# Side-chain swaps in a minibinder against muconolactone delta-isomerase

Our target is muconolactone delta-isomerase from Actinomycetes: MRYMANSRIAEGVTPEQLTKFFDGNSVSTEAWELVRHRVVTEYAFKVGDVPGIVLFLEVNSPDEASDILNGLPAVQRGLLTFDLDPLGKTMRF

Our starting binder has 90 residues: SLADRVVRALVDMVKDAVDYFKPGTRKGALLQFQVEFHYPILKQLAGEEGLRQFLDALKERAREKGKPEAVKVLEELKRKLIARFRRENQ

Co-folded model of the target and the binder:
């Protein structure tokens, strides 16, 4: 099953809070393990008025997708929230 | 080489964060986020030289876009991440 996880910076989170969290450097190791194990198959950063990351997940259930997302340090610290949508087949040209 | 392809792809992905950089904003924090997010990939697949190339290319993009505060952020990130790389490989 393929899922789209669309993040937003949580309400009330400041630029200082984000930079302080990123200085901790723990986020990137866990995200890379998900990519290495093909759990995260694709990702993109949003650069417009609503910044965030979009993750595409290949997992067996919506509960597995939620557990993975809720395990991310940025989510646990209340910096990001994710909306999770199941996806149908992808068309490619 | 694989290292060269990885660096080029990541520069292409992250240069948009340079283009949208504004100091003291969430968009400004996004540049640091994207650089730090890709550190493990660069460490594993591109090494210290690839990490330097990645950060230098982003600094050049920031100069092209007339963003001296982004250059300063990227210089600090380069020093931080090179030091981190060297600690982790001792």
């Amino acid at each position: 099953m393929r899922y789209m996880a669309n993040s937003r910076i949580a309400e009330g989170v400041t630029p200082e809070q984000l930079t302080k969290f990123f200085d901790g450097n723990s986020v990137s190791t866990e995200a890379w393990e998900l990519v290495r194990h093909r759990v995260v198959t694709e990702y993109a950063f949003k650069v417009g008025d609503v910044p965030g990351i979009v993750l595409f997940l290949e997992v067996n259930s919506p509960d597995e997708a939620s557990d993975i997302l809720n395990g991310l340090p940025a989510v646990q610290r209340g910096l990001l929230t994710f909306d999770l949508d199941p996806l149908g087949k992808t068309m490619r040209f | 080489s694989l290292a060269d392809r990885v660096v080029r792809a990541l520069v292409d992905m992250v240069k948009d964060a340079v283009d949208y950089f504004k100091p003291g904003t969430r968009k400004g924090a996004l540049l640091q986020f994207q650089v730090e997010f890709h550190y493990p990939i660069l460490k594993q697949l591109a090494g210290e030289e690839g990490l330097r190339q990645f950060l230098d290319a982003l600094k050049e993009r920031a100069r092209e876009k007339g963003k001296p505060e982004a250059v300063k952020v990227l210089e600090e990130l380069k020093r931080k991440l090179i030091a981190r790389f060297r600690r982790e490989n001792q």

The site on the target spans helices carrying L18, F22, D23 and W32, strands carrying I9, Y43, F45 and I53, and a loop that includes V47, D49 and P51. The binder meets it mainly through helix 2, with further contacts from helices 1 and 4.

All structures and binding effects here are computed, not measured. Each design makes one or two swaps in the best binder so far, which we call the reference, and is compared with it.

1. We begin with K27R, in helix 2, where the lysine forms a salt bridge with target D49. Here's what the swap does: it leaves predicted affinity about unchanged. The arginine only grazes target V47, G48 and D49, while binder L30 gains contact with target P51, perhaps offsetting the lost bridge. We keep the lysine.

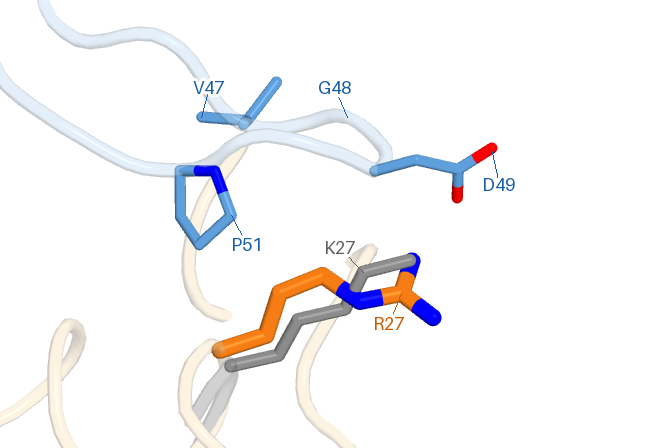
K27R is shown beside target V47, G48, D49 and P51, with the old side chain gray, the new one orange and target residues blue. These views use one predicted model apiece and draw its polar contacts as dashes; a bond that most other predictions lack is treated as absent in the text.

2. R84Q replaces a helix 4 arginine that rests against target N25. Our comment on this one: it seems not to matter for modelled binding. Glutamine hardly reaches N25, so that contact probably contributes little. The reference stands.

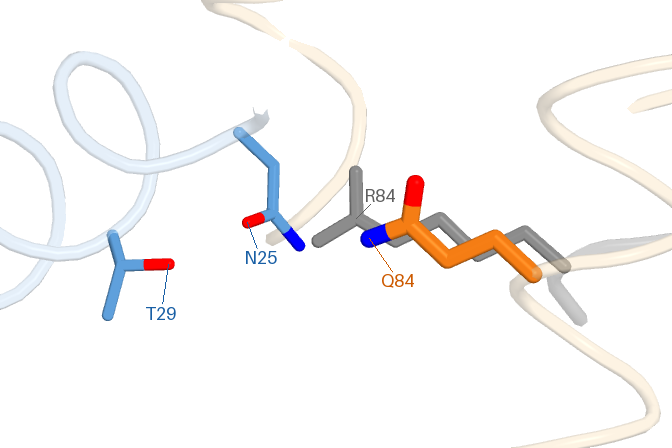
R84Q is shown with target N25 and T29.

3. I41V shortens a helix 2 side chain lying against target W32. When binding is computed, the swap neither helps nor hurts appreciably. Valine still reaches the tryptophan, and binder L30 picks up target P51. The missing methyl group appears dispensable, but we keep isoleucine.

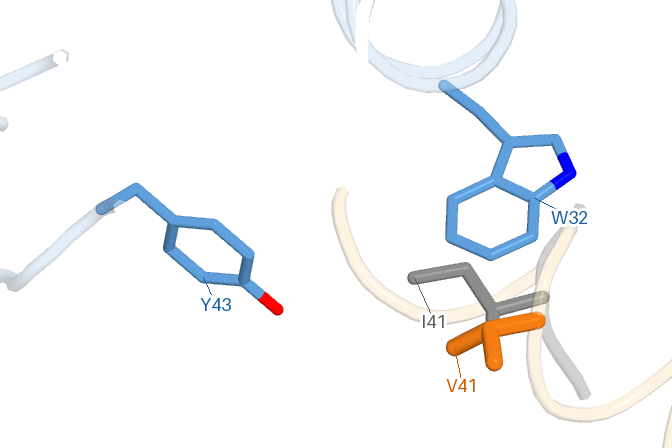
I41V is shown with target W32 and Y43.

4. In T25W+H38L, the loop threonine only brushes target P15, while the helix 2 histidine hydrogen-bonds to target Y43 and sits against Y43 and F45. Here's what the pair does: it lowers predicted affinity. There is no reliable bound structure to inspect. Leucine cannot make the hydrogen bond, but the bulky tryptophan could also be responsible. We take neither.

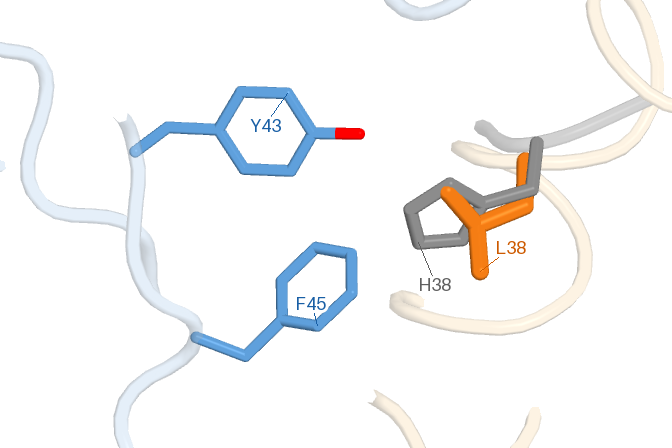
H38L is shown with target Y43 and F45.

5. H38M changes only that histidine, the partner of target Y43 and F45. The verdict: it seems to hurt predicted binding badly. The binder cannot be placed with confidence. Methionine, like leucine, lacks histidine's polar ring, which suggests that greasy bulk alone is insufficient here. Histidine stays.

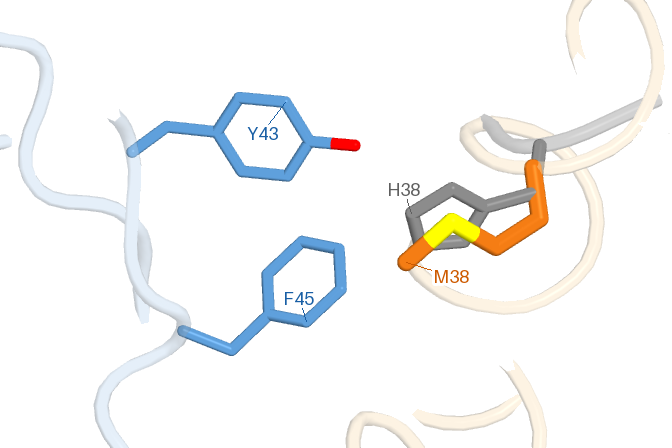
H38M is shown with target Y43 and F45.

6. F37E+R84E replaces the helix 2 phenylalanine nestled among target A31, Y43, F45 and I53, along with the arginine beside target N25. Evaluated together, the swaps greatly hurt computed binding. No dependable pose emerges. A charge in that hydrophobic patch is the likely problem, although this design cannot separate the two swaps. Both are dropped.

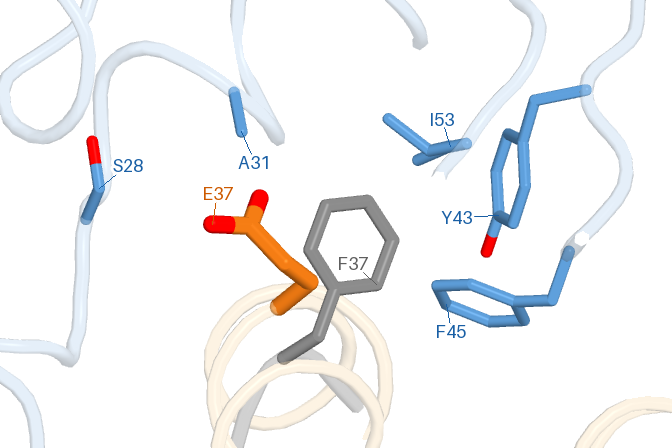
F37E is shown with target S28, A31, Y43, F45 and I53.

7. K80R alters a helix 4 lysine that forms a salt bridge with target D23 and a hydrogen bond to its backbone. What does this do? It keeps predicted affinity about level. Arginine retains the bridge without the backbone bond, so a positive charge may be enough. The reference is unchanged.

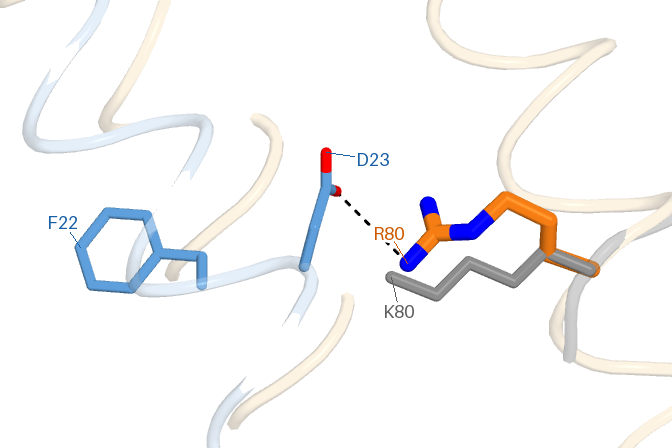
K80R is shown with target F22 and D23.

8. Q34L replaces a helix 2 glutamine that leans on target F45. Our note here: it seems to hurt modelled binding. Leucine might look a natural partner for an aromatic ring, but the pose is uncertain, and we have no contacts to explain the loss. We keep glutamine.

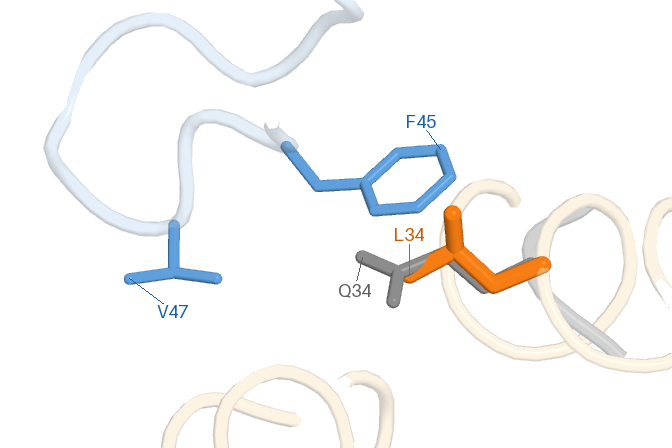
Q34L is shown with target F45 and V47.

9. P40Q replaces a proline within helix 2 that touches target S28 and W32. On evaluation, it greatly helps predicted binding. Glutamine touches the same residues, but elsewhere binder D16 meets target V47, binder K27 hydrogen-bonds to the backbone of target G48, and binder Q44 settles against target W32. Proline lacks a backbone NH and strains helices, so removing it plausibly lets the whole helix seat better. This becomes the reference.

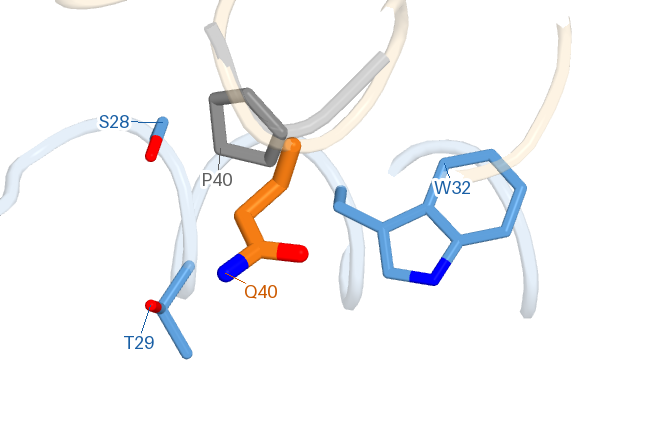
P40Q is shown with target S28, T29 and W32.

10. R26Y sits at the start of helix 2, where arginine contacts target I9 and P15 and hydrogen-bonds to the backbone of V13. Here's its effect: it raises predicted affinity. Tyrosine preserves those interactions and adds target T14, L18 and P51, though binder D16 loses target V47. The ring probably fills this largely nonpolar recess better while still offering a hydrogen bond. We carry it forward.

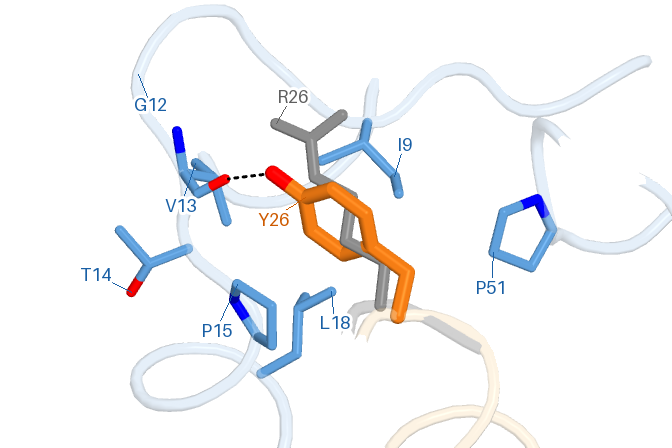
R26Y is shown with target I9, V13, T14, P15, L18 and P51.

11. L45R changes a helix 2 leucine lying against target W32. The comment this time: it seems to hurt computed binding. Arginine still touches the tryptophan, so the contacts alone don't explain the drop, though a charged group may suit the spot less well. Leucine stays.

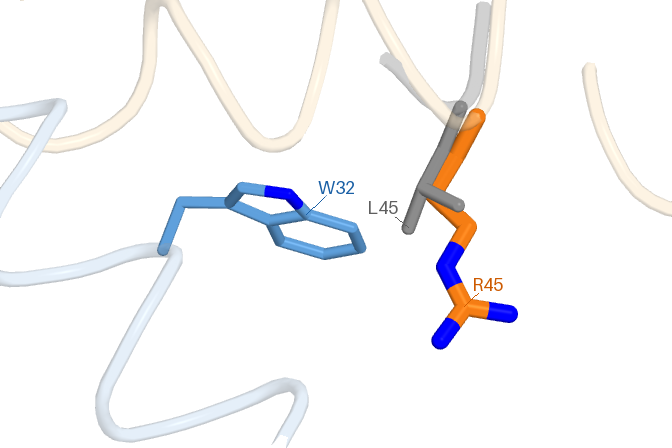
L45R is shown with target W32.

12. L45Q puts a neutral, polar residue in place of the same leucine beside target W32. When binding is modelled, the swap hurts. Again the contact survives. With arginine and glutamine both falling short, the position probably favors a hydrophobic side chain, and we keep the reference.

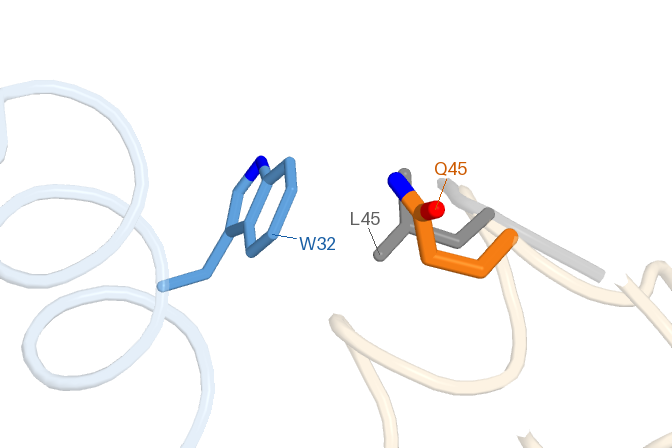
L45Q is shown with target W32.

13. L30F+Q32Y makes two changes in helix 2. The leucine touches target V47 and P51, while the glutamine lies against target T19 and F22 and hydrogen-bonds to the T19 backbone. Here's what they do together: they raise predicted affinity. Binder F30 now meets target P51 and G52, and binder Y32 covers target T19, F22 and D23 without that hydrogen bond. Binder K27 and A29 gain packing, while binder R84 loses a hydrogen bond to target S26. Broader aromatic surfaces may explain the gain, though this design alone credits neither swap. Both enter the reference.

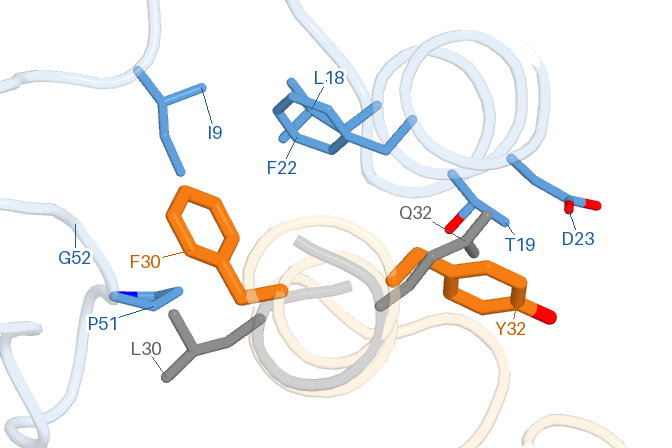
L30F+Q32Y is shown with target residues including T19, F22, D23, P51 and G52.

14. T25S trims the loop threonine that skims target P15. Our reading: it seems not to matter for predicted binding. Serine makes equally little contact, as we might expect at the rim of an interface. Threonine stays.

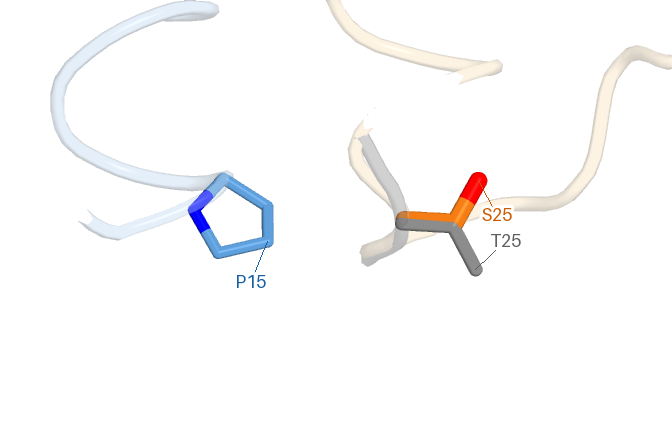
T25S is shown with target P15.

15. F30L restores leucine where phenylalanine touches target P51 and G52. Binding is computed again, and the swap makes little difference either way. Leucine returns to target V47 and P51, and other contacts shift: binder K27 loses some packing while binder E36 gains a hydrogen bond to target S26. Because binder Y32 remains, Q32Y probably supplies most of the gain in design 13. The reference keeps F30.

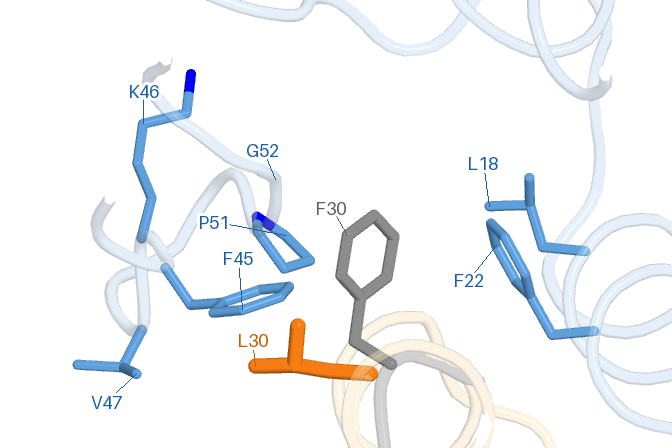
F30L is shown with target residues including V47, P51 and G52.

16. F37D puts a short acid in place of the ring that contacts target A31, Y43, F45 and I53. Here's the result: it lowers predicted affinity. Aspartate instead makes a salt bridge and a backbone hydrogen bond with target R36. Meanwhile binder H38 loses its packing against target Y43, and binder Q40 and I41 come away from target W32. The new polar bonds apparently cannot repay the lost hydrophobic contact. We keep phenylalanine.

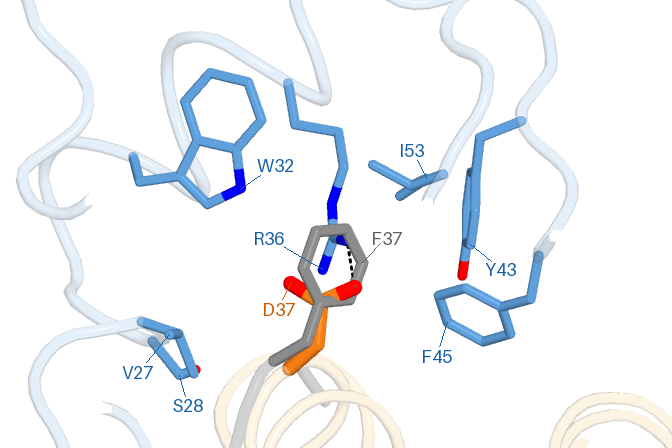
F37D is shown with target residues including W32, R36, Y43, F45 and I53.

17. F30I+Q40P replaces the ring on target P51 and G52, and the glutamine that touches target S28 and W32 and makes a backbone hydrogen bond with S28. Our comment: the pair seems to hurt modelled binding severely. Isoleucine retains only P51. Proline keeps both neighbors but loses the hydrogen bond, and binder K27 loses its contacts with target G48, D49 and P51. Binder E36 and Q44 gain hydrogen bonds, apparently without compensating. Design 9 makes proline the likelier cause, but isoleucine is never tested alone. We take neither.

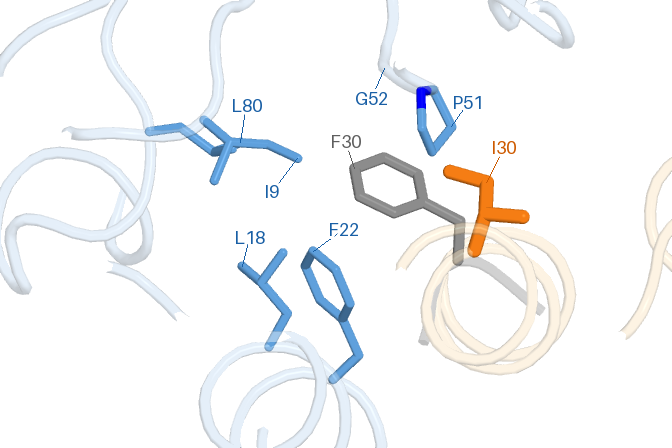
F30I is shown with target I9, L18, F22, P51, G52 and L80.

The best binder overall is design 13, which carries R26Y+L30F+Q32Y+P40Q and is predicted to bind far better than the start, with a confidently modelled interface.

Here is its sequence: SLADRVVRALVDMVKDAVDYFKPGTYKGAFLYFQVEFHYQILKQLAGEEGLRQFLDALKERAREKGKPEAVKVLEELKRKLIARFRRENQ

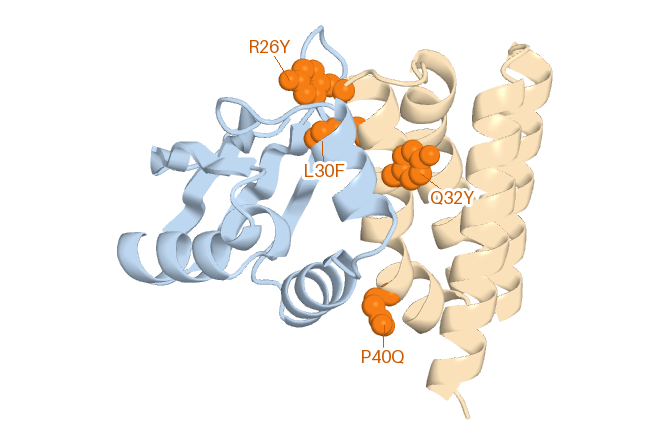
The final complex shows the target in pale blue and the binder in pale orange, with the side chains changed by R26Y+L30F+Q32Y+P40Q as orange spheres.

So what does this target want from a binder? The predictions favor a helix laid across its hydrophobic surface, centered on binder F37 and H38. The phenylalanine fills the patch around target Y43, F45 and I53, and the histidine adds a ring that can hydrogen-bond to Y43. Nearby, binder position 34 does better with glutamine than with leucine.

Toward the start of that helix, the predictions favor tyrosine at 26, reaching target I9, L18 and P51, and probably tyrosine at 32, over target T19 and F22. Position 30 accepts leucine or phenylalanine. At the other end, around target W32, they favor glutamine at binder position 40, isoleucine or valine at 41, and leucine at 45. Binder positions 25, 27, 80 and 84 tolerate the mild swaps tried, with no gain.

The things to avoid, on these predictions, are proline at 40, an acid at 37, a plain hydrophobic chain in place of the histidine at 38, and a polar or charged side chain at 45.